Client: My target is a class I SAM-dependent methyltransferase from Vagococcus: MSMYDKHYQEANYFGNPYPELIKYMEQLPKGTLIDLGAGQGRDSIPLSRMGFLVTSVDISSVGLEQIKKEEPKIKILHKSFNDIIVKEFDYILLDSIFHFYKNDIEKETELLMQLIRDMKEGAVLINCLLKNKNTEKHFKKIINEFKIEILKDTYIDYPDFKSTYHLCVFRKK

The starting design is a 63-residue minibinder: MTEVEKEARKEAKRLRDDAGFTNRAIYFMLDSAIKNGMYEAIYSNPLLKALFIYIAKQVQEED

The two are predicted to dock like this:
């Protein structure tokens, strides 16, 4: 067993997903999924292994090359998610992507609104972000501008860093 | 409070006082690093791990 394989088997080498997110996703119908800001694949890799048809998007090629080595089935896109078309995906995943902080708040608001506008009818957006009253309120204000069905709205743990994340999942009507 | 937790709080204080970062800015920098190739480096370094845990808690508690 190579040193690389040993590190990967220890579960935390490239990062662990949120356990409660993965458990939730396992129960969903499988389909196409775009992981916007995929990094080293903490979400993309386990989601592909459970049967989602994953496209991983990141502005950095380093993590995407590691994803391709580990799960060659994953489609990789080395692009800014500003340039990505989400229209044909069943699932859009945003794990720690839009923080709505200071100078980024206007840009990120417009980007999220554009993503929701571009989602096909029946598609599901999964948003996971560090618990914070103001960012949660801002996120809710944005999504309430659209015809959507809330499927999940809860807090989940990230044990690796003893922190709490807001998981908000909705379907576009 | 452990010694590494005390050191993490001191480091957060330096970043805020000397460099002018907010807790949210420190969180964003560490979270971005974790996603962009630094997960193991931060997770396996007791000071950096404690710093991220502490900063995340501060951000969670903000009004």

What does the site look like?

Consultant: It is mostly loops and strands. The binder's helix 2 runs past target Y101, H99 and Y165 toward D95 and Q40. Helices 3 and 4 gather around target F161, and helix 4 continues over target L130. All structures and outcomes here are computed rather than measured, and real binding may differ.

Client: In round 1, binder A25 and E62 graze target Y101 and N132, while binder D63 forms a salt bridge with target K133 and a backbone hydrogen bond to N134. Is A25->L + E62->Q + D63->Y tolerated without loss of affinity?

Consultant: No, predicted affinity falls far below that of the start, with no reliable bound arrangement. Losing the salt bridge may contribute, but the three mutations cannot be separated.

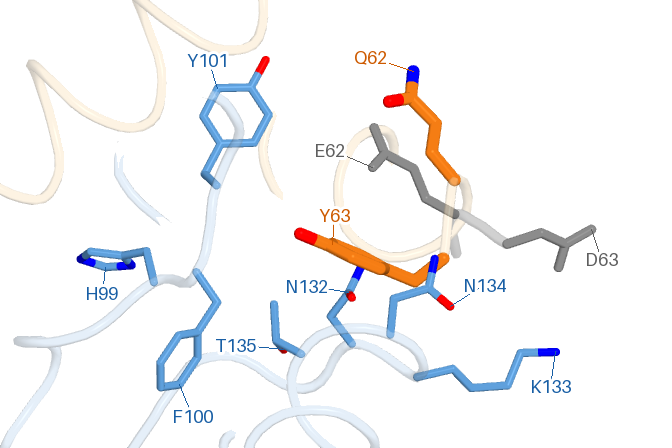
D63->Y + E62->Q laid onto the starting pose near target N132, K133 and N134, with old side chains gray, new ones orange and target residues blue. Throughout, dashed lines are the polar contacts of just the one model drawn; the text counts only contacts that most of the models share.

Client: Binder Y39, Y43 and F52 all lie against target F161. Both tyrosines also meet target D160, with Y39 hydrogen-bonding to it and touching target N12 and G15. How would Y39->L + Y43->N + F52->I change engagement?

Consultant: It greatly weakens predicted engagement and leaves the binder's placement uncertain. Removing three rings at once probably dismantles the pocket around target F161.

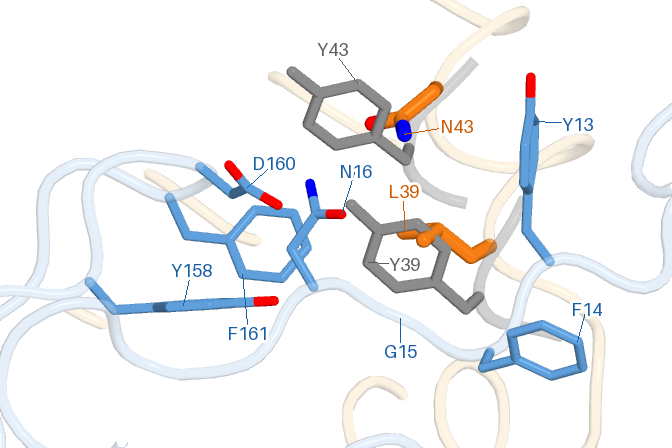
Y39->L + Y43->N beside target G15, D160 and F161.

Client: Binder K35 hydrogen-bonds to the backbone of target G37, D95 and Q40, close to the like-charged R42. Binder Y43 and K49 rest on target F161. Would K35->N + Y43->N + K49->Y bind any differently?

Consultant: Yes, far more weakly in the prediction. Binder N35 keeps only the backbone bond to target Q40, and binder N43 hardly reaches the target, though Y49 contacts target F161 and bonds to the D160 backbone. A hydrogen bond to target Y101 shifts from binder T22 to R24. The asparagines may be too short.

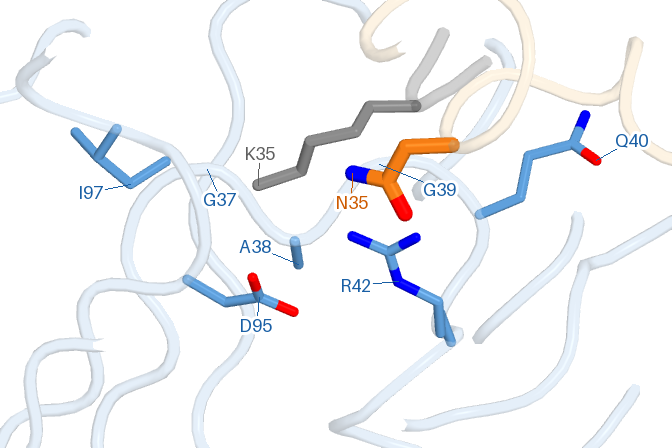
K35->N among target G37, Q40, R42 and D95.

Client: Binder loop residues N36, G37 and E62 only brush target D58, Q40 and N132, respectively. Suppose someone swaps in N36->V + G37->Q + E62->D. Is that an upgrade?

Consultant: No, a large predicted downgrade, without a dependable pose. Such light contacts do not explain it. Asparagine and glycine allow unusual backbone angles, which this turn may need.

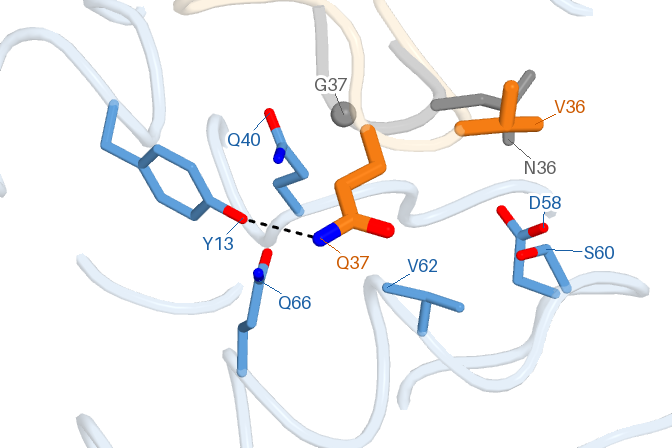
N36->V + G37->Q near target Q40 and D58.

Client: Binder F52, in helix 4, sits against target F161. Would F52->W compromise the hold?

Consultant: Yes, the modelled hold is much weaker. W52 still meets target F161, while binder R24 gains hydrogen bonds to target F100 and Y101, and binder T22 loses its bond. The contacts give no clear cause, but the larger ring may crowd the pocket.

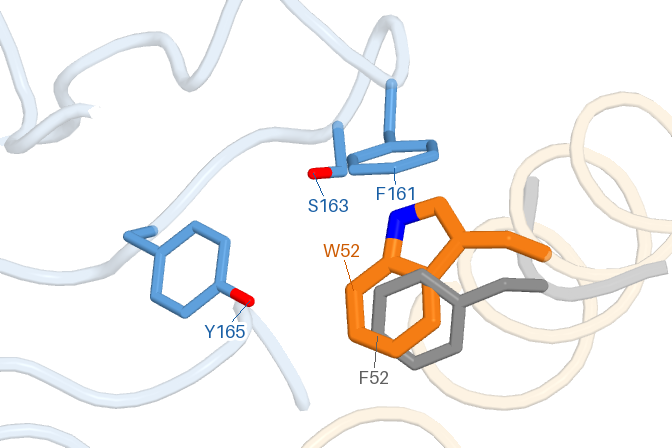
F52->W beside target F161, S163 and Y165.

Client: Binder K35 bonds to target backbone but sits near the positive target R42. Does K35->E give better affinity than the best design so far?

Consultant: No, computed affinity is far poorer, and no convincing complex forms. Pairing with target R42 looks attractive, but lysine probably donates hydrogen bonds to the carbonyls of target G37 and D95, which glutamate cannot do.

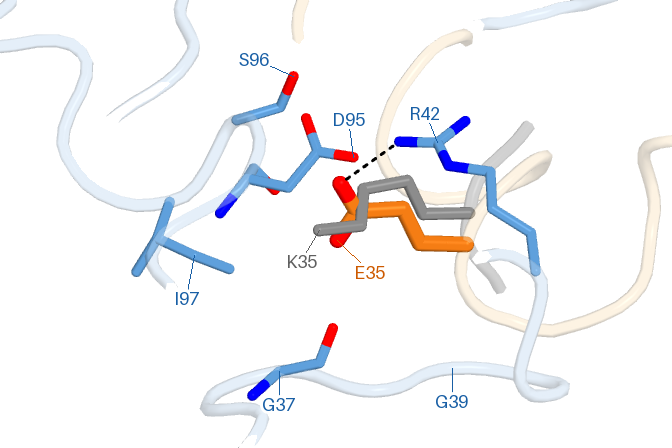
K35->E near target G37, R42 and D95.

Client: Binder A56, in helix 4, nestles against target L130. Is A56->D tolerated?

Consultant: No, much of the expected affinity is lost, and the pose is unresolved. Burying a charge against leucine is the likely cost.

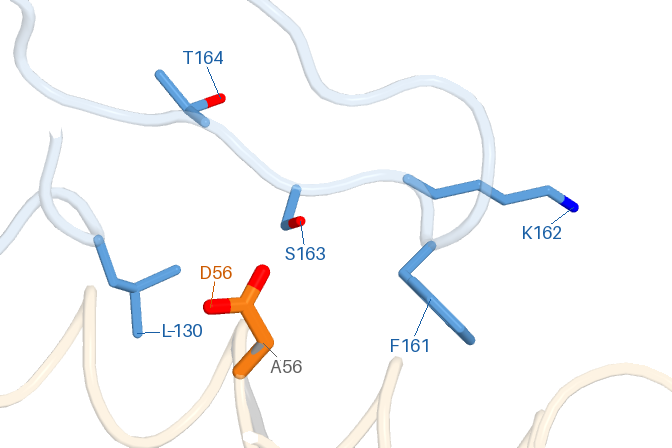
A56->D overlaid on the earlier pose, near target L130, F161 and S163.

Client: Binder D31 skims target S96, H99 and Y165, binder K35 makes its backbone bonds, and binder I53 touches target F161 and K162. How would D31->N + K35->E + I53->V change engagement?

Consultant: Predicted engagement weakens sharply, with no trustworthy pose. K35->E does that alone, so this says little about the other two mutations.

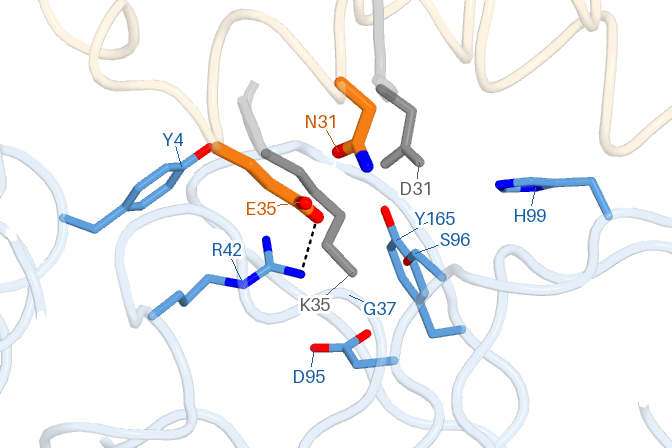
K35->E + D31->N near target R42, D95, S96 and H99.

Client: Binder R24 bonds to the target H99 backbone and leans on Y101. Binder A56 and Q60 touch target L130, with Q60 also meeting target K131 and bonding to the T164 backbone. Would R24->D + A56->I + Q60->Y bind differently?

Consultant: Yes, it is predicted to bind far more weakly, with no settled placement. Extra bulk near target L130 or the charge reversal could be responsible. The start remains the best design so far.

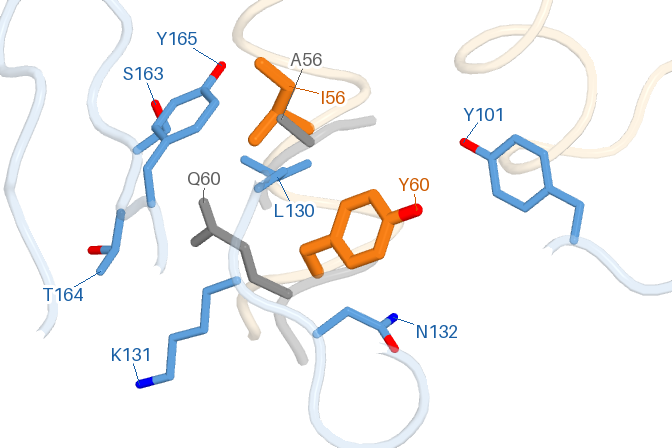
Q60->Y + A56->I beside target L130, K131 and T164.

Client: Binder E62, in the tail, makes only glancing contact with target N132. Would E62->Y be an upgrade?

Consultant: No, the prediction is more of a wash, and it is not kept. Y62 finds no lasting contact, and binder Q60 stops packing against target T164. The side chain at 62 seems to contribute little.

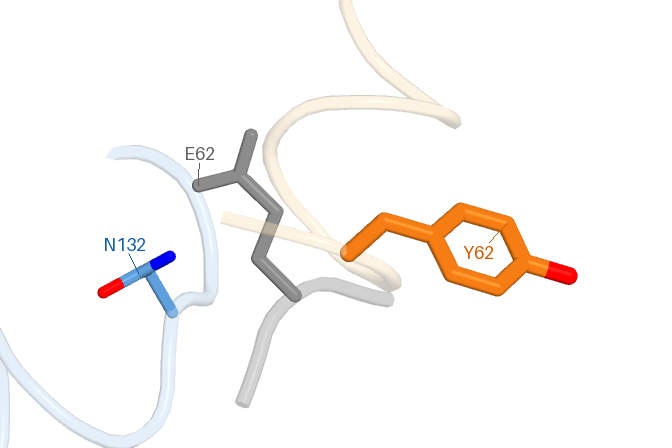
E62->Y near target N132.

Client: Binder R24, in helix 2, has that bond to the target H99 backbone and lies along Y101. Would R24->Q compromise the hold?

Consultant: Unlikely; the predicted hold tightens, making this the best design so far. Q24 stays against target Y101 but gives up the H99 bond. Binder E62 gains a backbone bond to target N132, while binder T22 loses its bond to target Y101 and binder Q60 its packing on target T164. The contacts do not readily explain the gain; perhaps a shorter, neutral side chain fits more comfortably.

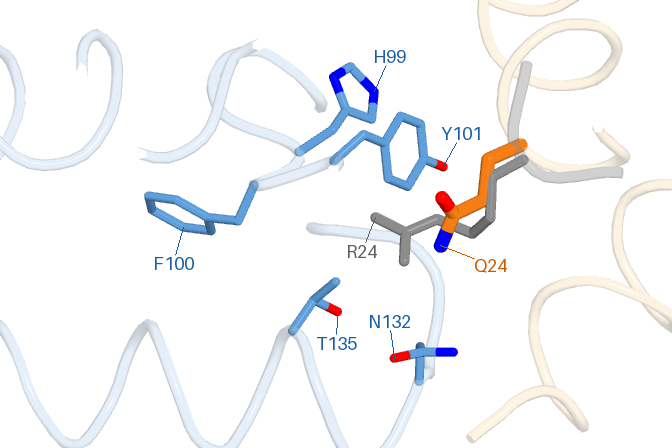
R24->Q beside target H99, F100 and Y101.

Client: With Q24 carried forward, binder F28 rests on target H99, binder D31 grazes target R42, S96, H99 and Y165, and binder D63 bonds through its backbone to target N134. Does F28->L + D31->E + D63->N give better affinity?

Consultant: Yes, predicted affinity is better, and all three are kept. E31 packs and hydrogen-bonds with target S96 and H99, L28 touches target H99 and Y101, and N63 only brushes target N134. Binder Y27 and V59 also gain contact with target Y101. Glutamate's extra reach is a plausible reason, though no mutation is isolated.

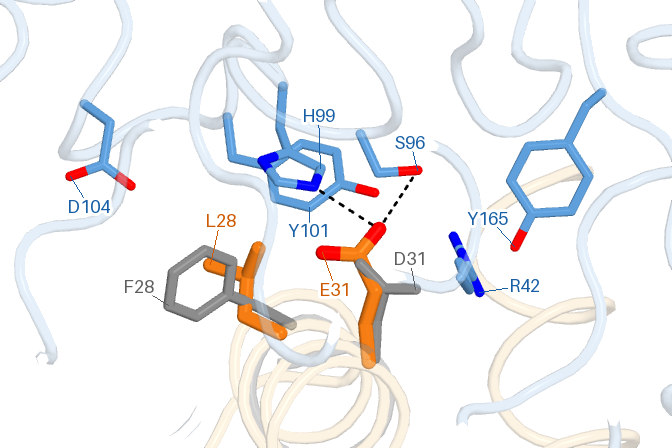
D31->E + F28->L beside target S96, H99 and Y101.

Client: In this new design, binder Y39 bonds to target N16 and D160 and, like binder F52, contacts target F161. Binder Q60 touches target K131. Is Y39->I + F52->L + Q60->R tolerated?

Consultant: No, computed affinity drops steeply, and no reliable pose emerges. As in round 2, losing rings around target F161 is a likely cause, though arginine beside target K131 may add repulsion.

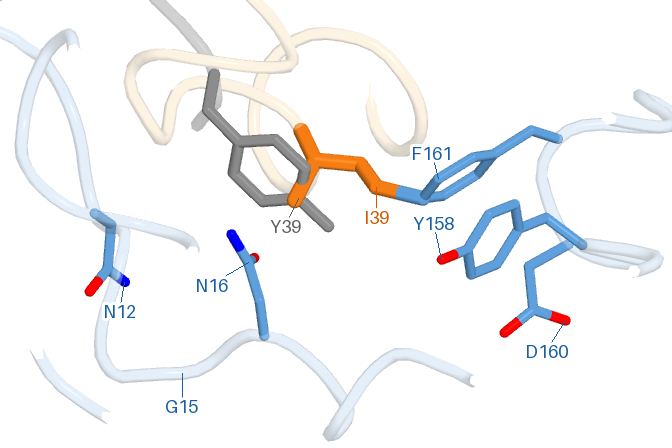
Y39->I among target N16, D160 and F161.

Client: Binder L28 covers target H99 and Y101, and binder E31 bonds to target S96 and H99. Binder V59 touches target Y101 and L130, with a backbone bond to N132. How would L28->D + E31->D + V59->I change engagement?

Consultant: Modelled engagement is much weaker, with the binder's position in doubt. Aspartate at 31 is compatible with the starting pose, so suspicion falls more on a charge replacing the nonpolar contact at 28, though crowding at 59 is possible too.

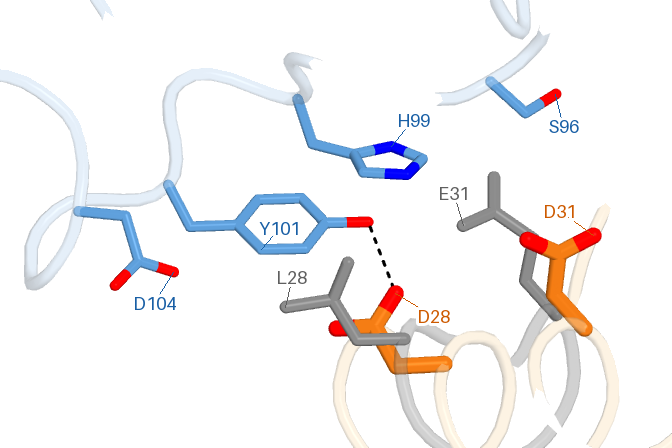
E31->D + L28->D near target S96, H99, Y101 and D104.

Client: Binder Y43, in helix 3, lies against target D160 and F161. Would Y43->L bind any differently from the best design so far?

Consultant: No, predicted binding is essentially the same, and tyrosine stays. Leucine touches the same two residues, suggesting that this position needs nonpolar bulk more than a ring.

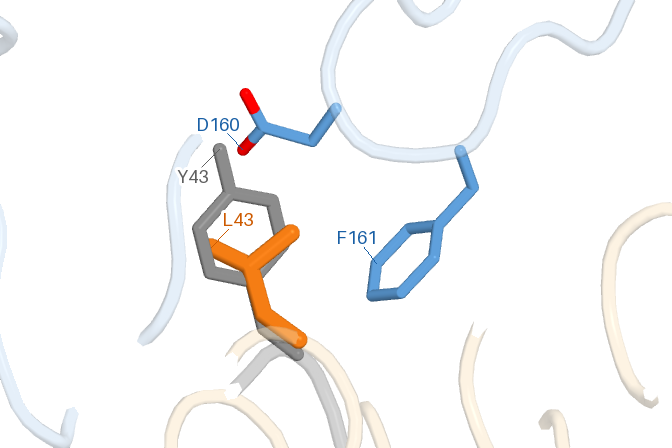
Y43->L beside target D160 and F161.

Client: Alongside those Y43 contacts, binder A56 meets target L130 and binder Q60 meets target K131. Suppose someone swaps in Y43->L + A56->S + Q60->E. Is that an upgrade?

Consultant: No, it is expected to be a wash, and is not carried forward. L43 keeps its contacts, while S56 only skims target L130 and S163. E60 touches target L130 and K131 and bonds to the T164 backbone. Binder K57 gains a bond to the target K162 backbone, and binder Y39 loses packing on target D160. Gains and losses may cancel.

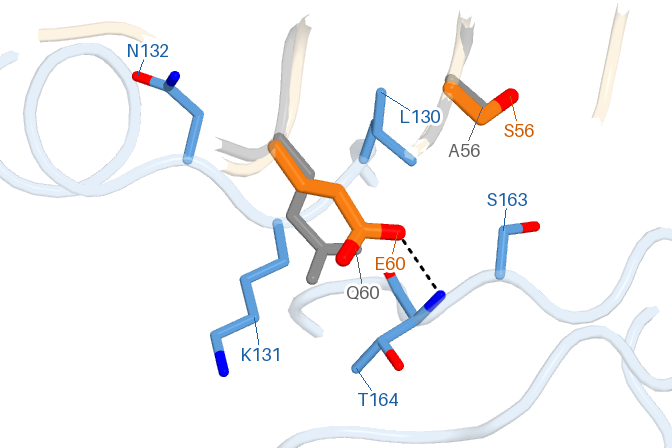
Q60->E + A56->S near target L130, K131, S163 and T164.

Client: Binder F21, in a loop, has no persistent contact with the target. Would F21->L compromise the hold?

Consultant: Unlikely; the predicted hold stays about the same, and F21 is retained. Leucine finds no steady partner either, probably because this position lies outside the interface.

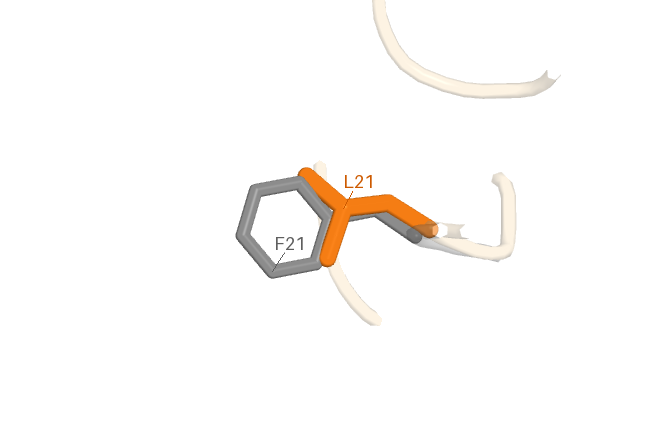
F21->L, with no target residue close enough to be drawn.

Client: Which design comes out best overall?

Consultant: The one carrying R24->Q + F28->L + D31->E + D63->N. It has a confidently modelled interface and is predicted to bind far better than the start: MTEVEKEARKEAKRLRDDAGFTNQAIYLMLESAIKNGMYEAIYSNPLLKALFIYIAKQVQEEN

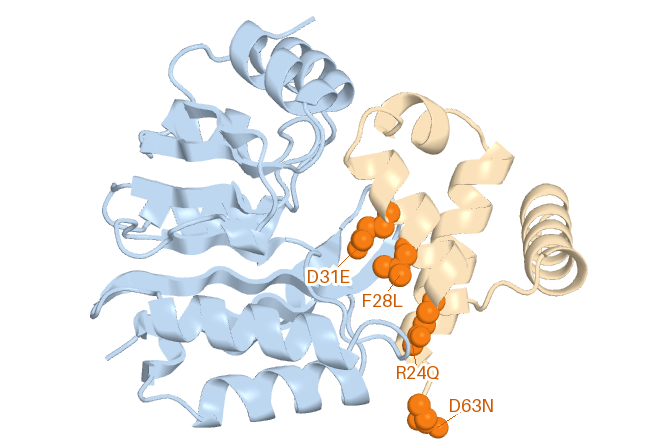
The whole final complex, with the target pale blue, the binder pale orange and side chains that differ from the start as orange spheres.

Client: So what does this target want from a binder?

Consultant: The predictions favor a snug, largely nonpolar pocket for target F161, built from binder I34, Y39, I42, Y43, K49, F52 and I53. Leucine serves at 43, but tryptophan fares badly at 52. Binder Y39 both packs and hydrogen-bonds and looks worth keeping, although it is never changed alone.

Along binder helix 2, they favor glutamine over arginine at 24 and lysine at 35, reaching the target backbone. Leucine at 28 and glutamate at 31 are favored as part of a group, facing target S96, H99 and Y101, while binder Y27 bonds to target Y165. In helix 4, a small, uncharged residue at 56 and valine at 59 cover target L130. Binder positions 21 and 62 appear more forgiving.

The predictions argue against acidic residues at binder 35 and 56. Less certainly, since those mutations come in groups, they also disfavor aspartate at 28, removing the rings at both 39 and 52, and altering the turn at 36 and 37.